A tryptophan on a β-strand was the most distinctive residue of the site studied here, on a bacterial DUF5615 domain-containing protein. The binder was an antibody Fv, numbered sequentially along each chain. All structures and binding outcomes described here were predicted by computer rather than measured.

Target: MKIIIDECLPKRITQFFPDDEVWTVPQIGLSGSTDKILLEELDIRNVEVFITIDGNIEYQQQFKNRVFGTIVIRAVSNHFSDLSHSKNALVEAVKNVSSGNVIRVSL

Starting Fv: VH: QVQLKQSDAELVKPGASVKISCKASGYTFTRYGMHWVKQKPEQGLDWIGYIAPNNGLAKYNEKFKDKVTLTADKSSSTASMHLNSLTSEDSAVYFCKRGPYGEGYWGQGTTLTVSS VL: DILMTQSHKFMSTSVGDRVSITCKASQDILRSLAWYQQKPGRSPKVLIYSASKRATGVPDRFTGSGSGTDFTLTISNVQSEDLTDYFCQQLWRNPPTFGVGTKLELK

In silico complex, binder last:
Amino acid sequence: MKIIIDECLPKRITQFFPDDEVWTVPQIGLSGSTDKILLEELDIRNVEVFITIDGNIEYQQQFKNRVFGTIVIRAVSNHFSDLSHSKNALVEAVKNVSSGNVIRVSL
Amino acid sequence: QVQLKQSDAELVKPGASVKISCKASGYTFTRYGMHWVKQKPEQGLDWIGYIAPNNGLAKYNEKFKDKVTLTADKSSSTASMHLNSLTSEDSAVYFCKRGPYGEGYWGQGTTLTVSS
Amino acid sequence: DILMTQSHKFMSTSVGDRVSITCKASQDILRSLAWYQQKPGRSPKVLIYSASKRATGVPDRFTGSGSGTDFTLTISNVQSEDLTDYFCQQLWRNPPTFGVGTKLELK
Repeated sequence: MKIIIDECLPKRITQFFPDDEVWTVPQIGLSGSTDKILLEELDIRNVEVFITIDGNIEYQQQFKNRVFGTIVIRAVSNHFSDLSHSKNALVEAVKNVSSGNVIRVSL
Repeated sequence: QVQLKQSDAELVKPGASVKISCKASGYTFTRYGMHWVKQKPEQGLDWIGYIAPNNGLAKYNEKFKDKVTLTADKSSSTASMHLNSLTSEDSAVYFCKRGPYGEGYWGQGTTLTVSS
Repeated sequence: DILMTQSHKFMSTSVGDRVSITCKASQDILRSLAWYQQKPGRSPKVLIYSASKRATGVPDRFTGSGSGTDFTLTISNVQSEDLTDYFCQQLWRNPPTFGVGTKLELK
């Protein structure tokens, strides 16, 4: 899959998807983009999954008409050690999310 | 096992329309986008477009946007490509391909011949 | 559109040799590049994705390298079944464009 990891998440999360084409927002040159600009760029790059953290991106309606599915992580922190405990849940959510839908993964 | 089975070869007249189908099996159809690729002899490969089967949203190569319409039918797990106003330039082999790219699932190809 | 150039339409080699096929992008595509093999009358087969990651079931003799604009597919210990066509494709931006291909022939 082509997977984009939001800039607020640890880069090491890319290691959860070794068989996919995975980039972070900074790696594709979109650091500091507004939410609108970022989501429009993900559509034109034919992105399949976008992964972000709760409180960083607006309400679910913003994702409804996108070509990609979105995973929203709900966690106490964005520190990698806190997120690594839920690797299997995150990997499974990526496999299950469909275009325009949001799956929330609570950690 | 993942399989993409395309419709049979077509022989059509200039000006007609045609529908090429790609029936998916062995996976959840709505989870993966479907790409379409055109191959002419000695002219290489052109990416036509992509469809997201869950919501029917399509993206097109600008070169094909007025020629091609992509659809997906969830109930039959079938992606389809409609080509209109056919000319000899549309004669090619057409492939469907499932994303993601690392898994390499391609249909067998459908030969389209546009001839008087 | 991003132009993908394969400078050699034909390359001659012998069984057991090492051969390198090159591909150049007209702009920076990071590592968003795939390599395909296509045998006559068949659909393309993915060999390499993300510039250097081997697809499932691809022999170790196929390796991909490069980033940015310059990419190489290297075939070590060439086998008779490897004497066919090879294409690169950029996956960085729509439309994801292909190189015109390189045909690998027996010397």

Each variant was compared with the parent, the best design up to that point.

The first variant changed light-chain Arg93 to Tyr, in CDR-L3, and was predicted to bind far more weakly than the parent. The arginine had formed a salt bridge with target Glu41, despite lying near the like charge of target Arg45. The variant could not be placed reliably on the target, suggesting that the bridge, which neutral tyrosine cannot make, outweighed the repulsion.

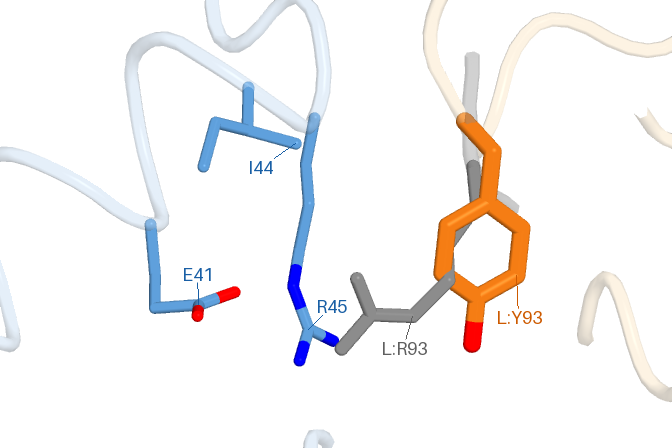
Light-chain Arg93 to Tyr, with the old side chain gray, the new one orange, and target Glu41, Ile44 and Arg45 blue. In every panel, a dashed line is a polar contact in that particular model; the text goes by what most predictions agree on, which may be fewer bonds.

When heavy-chain Arg31 was changed to Thr, in CDR-H1, expected affinity decreased sharply. Arginine had lain against target Lys95 and Asn96, hydrogen bonding to the backbone of the former and to Asn96 itself. Threonine was probably too short to replace these bonds, and no dependable complex emerged.

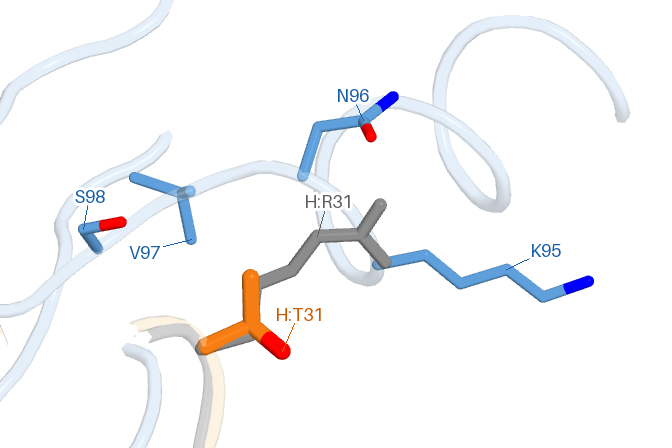
Heavy-chain Arg31 to Thr, overlaid on the parent's pose near target Lys95 and Asn96.

With heavy-chain Tyr50 changed to Ser, in CDR-H2, the modelled affinity fell. The ring had rested on target Asn46 and Val67, a surface that little serine could hardly cover. The variant's position was uncertain, so this explanation remained an inference.

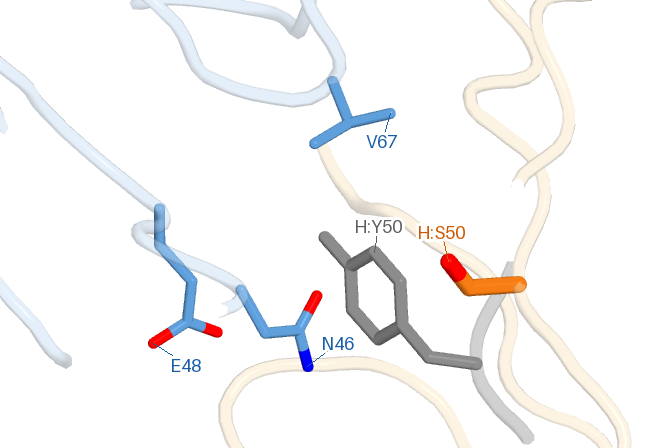
Heavy-chain Tyr50 to Ser beside target Asn46, Glu48 and Val67.

A variant combining heavy-chain Arg31 to Asp, heavy-chain Asn54 to Tyr and light-chain Ser50 to Asn was expected to bind much more weakly. Besides arginine's bonds, it put at risk those of Asn54, which had touched target Ser98 and bonded to the backbone of Ser99. Light-chain Ser50 had only grazed target Glu21. No clear binding mode remained, and the three effects could not be separated.

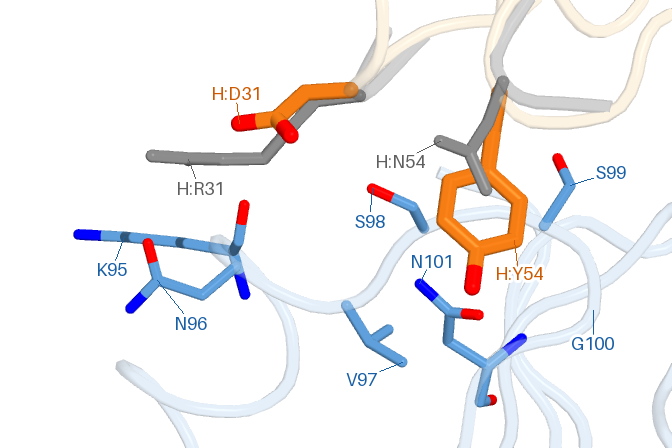
Heavy-chain Arg31 to Asp and Asn54 to Tyr, overlaid on the parent's pose along target Lys95 to Asn101.

Heavy-chain Arg31 to Glu, Tyr50 to Ser and Asn55 to Glu together gave a far weaker predicted binder, without a trustworthy pose. Asn55 had hydrogen bonded to the backbone of target Arg66. Glutamate normally cannot donate hydrogen bonds as arginine and asparagine do, although the serine had already been unfavorable alone.

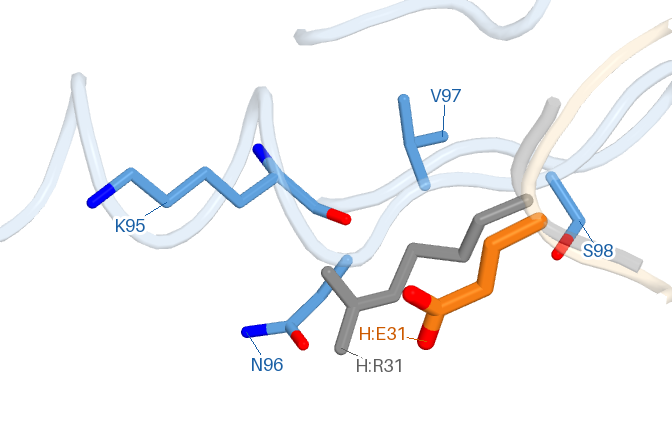
Heavy-chain Arg31 to Glu, overlaid on the parent's pose near target Lys95 and Asn96.

On changing light-chain Leu30 to Trp, in CDR-L1, predicted affinity decreased. Leucine had packed against the site's tryptophan, target Trp23. A second indole might have offered stacking, but the complex became uncertain, perhaps because the larger ring did not fit.

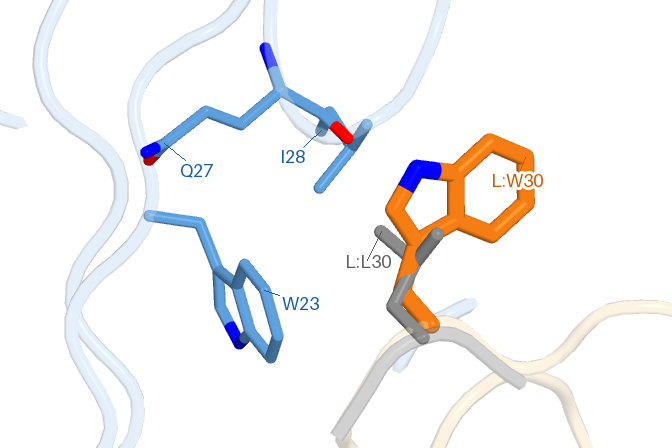
Light-chain Leu30 to Trp beside target Trp23, Gln27 and Ile28.

With heavy-chain Tyr32 to Phe, Asn55 to Glu and Gly99 to Thr, computed affinity fell. In the parent, Tyr32 had covered target Met1, Asn55 had bonded to the Arg66 backbone, and Gly99 had just brushed target Glu48. Losing the asparagine's donor was one plausible cause, but the variant's placement was too doubtful to tell.

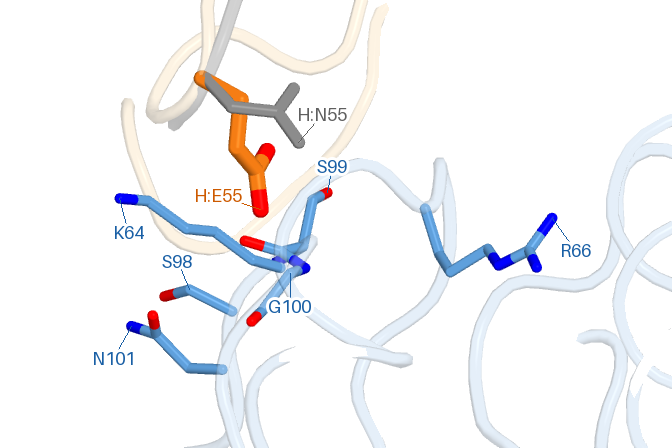
Heavy-chain Asn55 to Glu, overlaid on the parent's pose near target Lys64, Arg66 and Ser99.

The variant carrying heavy-chain Tyr32 to Gly, heavy-chain Gly99 to Ala and light-chain Leu91 to Phe was expected to bind more tightly, and became the parent. Phe91, in CDR-L3, kept the backbone hydrogen bond to target Lys2 and added packing on target Asn46. Gly32 gave up the contact with target Met1, while Ala99 still only skimmed Glu48. The broader ring may have helped, but no change was tested separately.

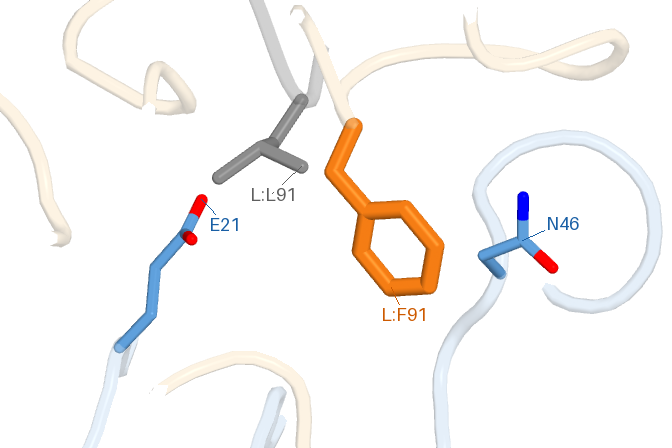
Light-chain Leu91 to Phe with target Glu21 and Asn46.

The light-chain Asn94 to His variant was predicted to bind about as well as this parent, which was retained. Both residues made a backbone-to-backbone hydrogen bond with target Ile44 and a further bond to target Asn46. Histidine added packing on Ile44, and the backbone of light-chain Phe91 gained a bond to Asn46, without evident benefit. More contacts did not necessarily mean a better design.

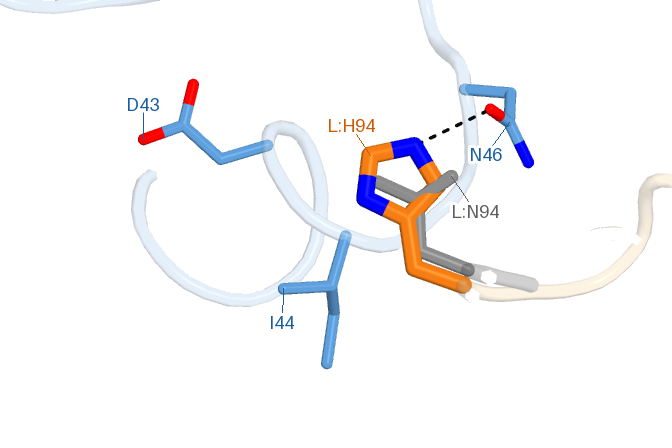
Light-chain Asn94 to His beside target Asp43, Ile44 and Asn46.

When heavy-chain Gly33 was changed to Val, in CDR-H1, expected affinity increased, and the change was carried forward. Glycine had made no lasting contact, whereas valine lightly touched target Val67 and Ser99. Such faint contacts hardly explained the gain; the branched side chain may have filled a gap or stiffened the loop.

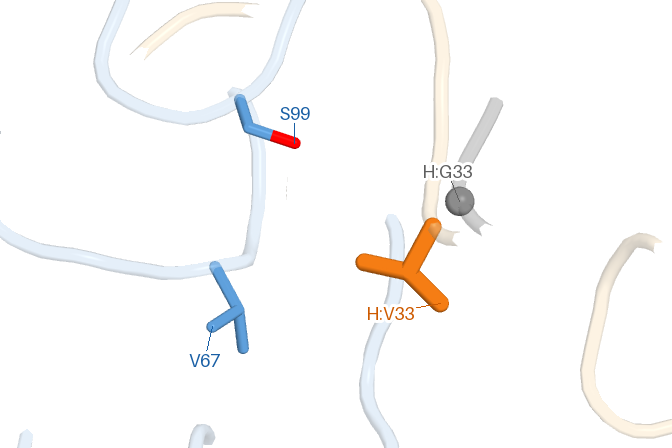
Heavy-chain Gly33 to Val near target Val67 and Ser99.

With heavy-chain Asn54 to Gln, Asn55 to Asp and Leu57 to Asp, all in CDR-H2, modelled affinity fell steeply and no convincing complex formed. In this parent, Asn54 had bonded to target Asn101 and the Ser99 backbone, Asn55 to the backbone of target Lys64 and Arg66, and Leu57 had packed on Arg66 and Val67. Acids might seem suited to those basic neighbors, but backbone carbonyls need donors and valine favors a nonpolar partner. The individual contributions were unresolved.

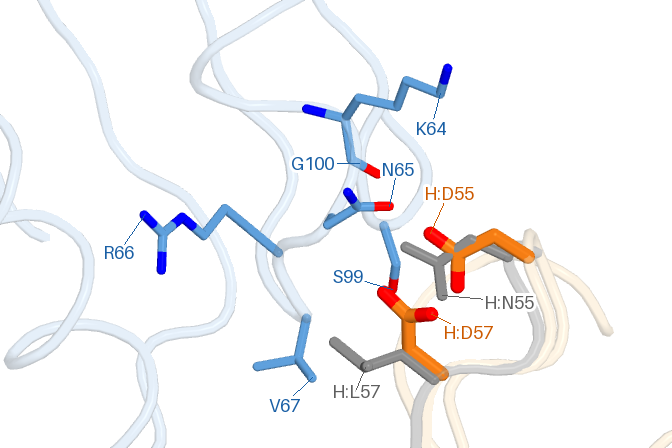
Heavy-chain Asn55 to Asp and Leu57 to Asp, overlaid on the parent's pose near target Lys64 to Val67.

A variant with heavy-chain Leu57 to Val, light-chain Asn94 to His and light-chain Pro96 to Leu was expected to bind more tightly, and all three changes entered the parent. Val57 kept the contact with target Val67 and traded Arg66 for Asn65. Leu96 packed on target Asn46, which proline had scarcely reached, while His94 held Ile44 but lacked the bond to Asn46. Elsewhere, heavy-chain Lys59 gained a salt bridge with target Asp43, light-chain Arg93 settled against target Arg45, and light-chain Ser32 lost a bond to target Lys2. Since histidine alone had been neutral earlier, the gain probably involved one or both of the other changes.

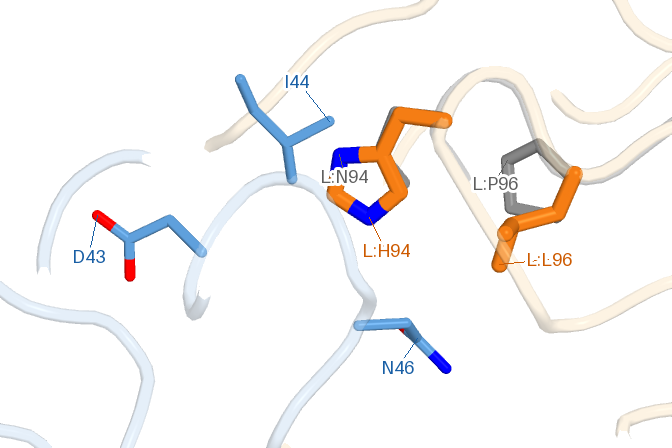
Light-chain Asn94 to His and Pro96 to Leu with target Asp43, Ile44 and Asn46.

The heavy-chain Glu103 to Asp variant, altered in CDR-H3, and the parent were predicted to bind about equally. Neither acid made persistent contact with the target, so shortening the side chain apparently mattered little. Glutamate was kept.

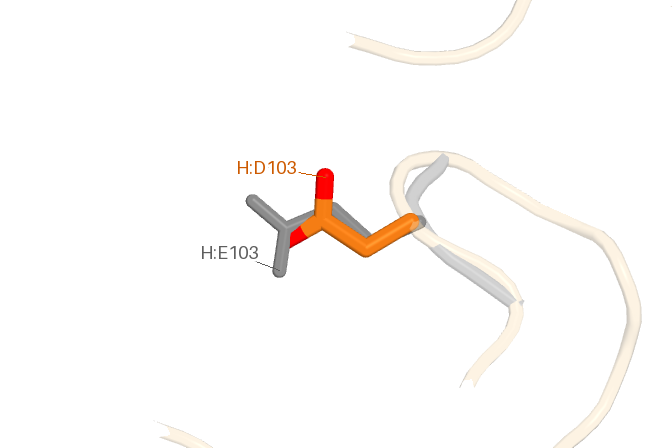
Heavy-chain Glu103 to Asp, with no target residue near enough to draw.

When heavy-chain Arg31 was changed to Asp alone, expected affinity dropped sharply, leaving no reliable pose. Arginine had packed on target Asn96 and bonded to both its side chain and backbone. Together with the threonine and glutamate variants, this suggested a need for both reach and hydrogen-bond donors.

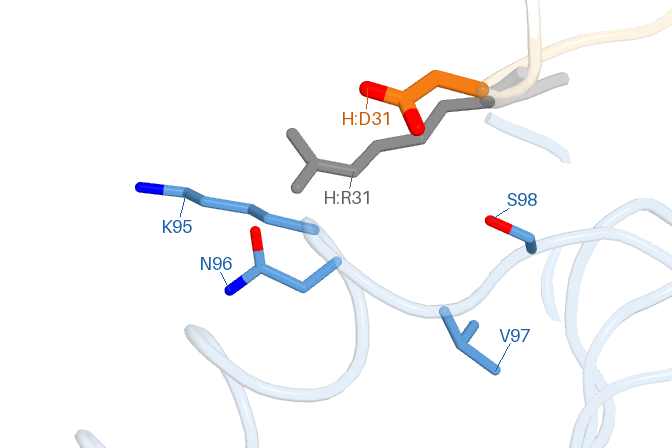
Heavy-chain Arg31 to Asp beside target Lys95 to Ser98.

With heavy-chain Tyr101 to Leu, light-chain Lys53 to Tyr and light-chain His94 to Met, computed affinity fell greatly. Tyr101, in CDR-H3, had spread over target Met1, Lys2 and Glu21, whereas leucine only grazed Glu21. Lys53, in CDR-L2, had bonded to the backbone of target Pro18 and Asp20, and tyrosine made no steady contact there. Met94 preserved the interactions with target Ile44, so the other two changes were the likelier causes.

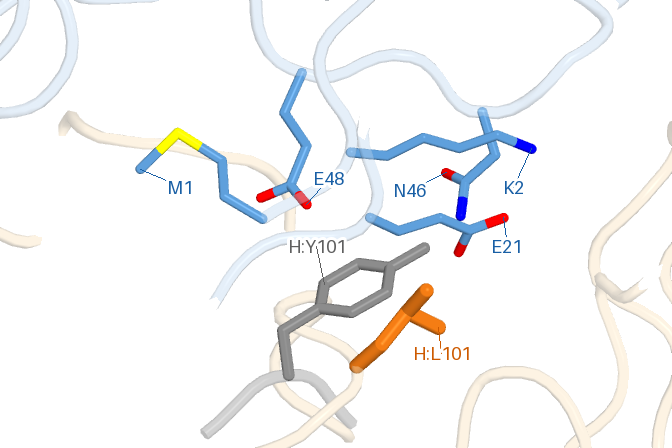
Heavy-chain Tyr101 to Leu with target Met1, Lys2 and Glu21.

The heavy-chain Asn54 to Val variant was expected to bind more weakly than the parent. Asparagine had touched target Ser98 and bonded to the Ser99 backbone; valine, having no polar group, merely packed on Ser99. Three other heavy-chain contacts also vanished: Thr30 with target Ser98, Ala52 with Val67, and Asn55 with Ser99. The amide seemed to help seat its neighbors.

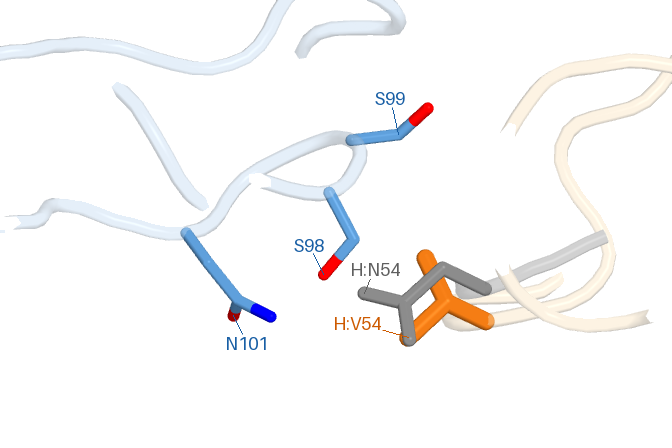
Heavy-chain Asn54 to Val beside target Ser98, Ser99 and Asn101.

The best design was therefore the remaining parent, with heavy-chain Gly32, Val33, Val57 and Ala99 and light-chain Phe91, His94 and Leu96. It had a confidently modelled interface and was predicted to bind far better than the starting Fv.

Final Fv: VH: QVQLKQSDAELVKPGASVKISCKASGYTFTRGVMHWVKQKPEQGLDWIGYIAPNNGVAKYNEKFKDKVTLTADKSSSTASMHLNSLTSEDSAVYFCKRAPYGEGYWGQGTTLTVSS VL: DILMTQSHKFMSTSVGDRVSITCKASQDILRSLAWYQQKPGRSPKVLIYSASKRATGVPDRFTGSGSGTDFTLTISNVQSEDLTDYFCQQFWRHPLTFGVGTKLELK

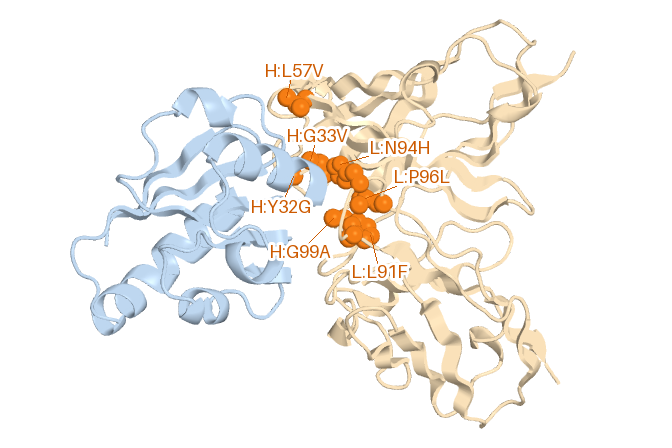
The final complex, with the target pale blue, the binder pale orange, and side chains differing from the start as orange spheres.

Overall, the predictions favored long, positively charged side chains at heavy-chain 31, donating hydrogen bonds to target Asn96, and at light-chain 93, pairing with target Glu41. They favored a small amide at heavy-chain 54 for the Ser99 backbone, an aromatic ring at heavy-chain 50 over Val67, and leucine rather than tryptophan at light-chain 30 against Trp23. Combined changes gave less direct support to heavy-chain Asn55 and light-chain Lys53 as donors to the target backbone, and to heavy-chain Tyr101 as a cover for Met1, Lys2 and Glu21.

Predicted gains accompanied nonpolar side chains near target Val67 and Asn46: valine at heavy-chain 33 and, as parts of combinations, heavy-chain Val57 and light-chain Phe91 and Leu96. Light-chain 94 accepted asparagine or histidine, and heavy-chain 103 either acid. The predictions argued against removing donors that faced the target backbone, shrinking the tyrosines at heavy-chain 50 and 101, or introducing acids at heavy-chain 31, 55 and 57 merely because basic target residues lay nearby.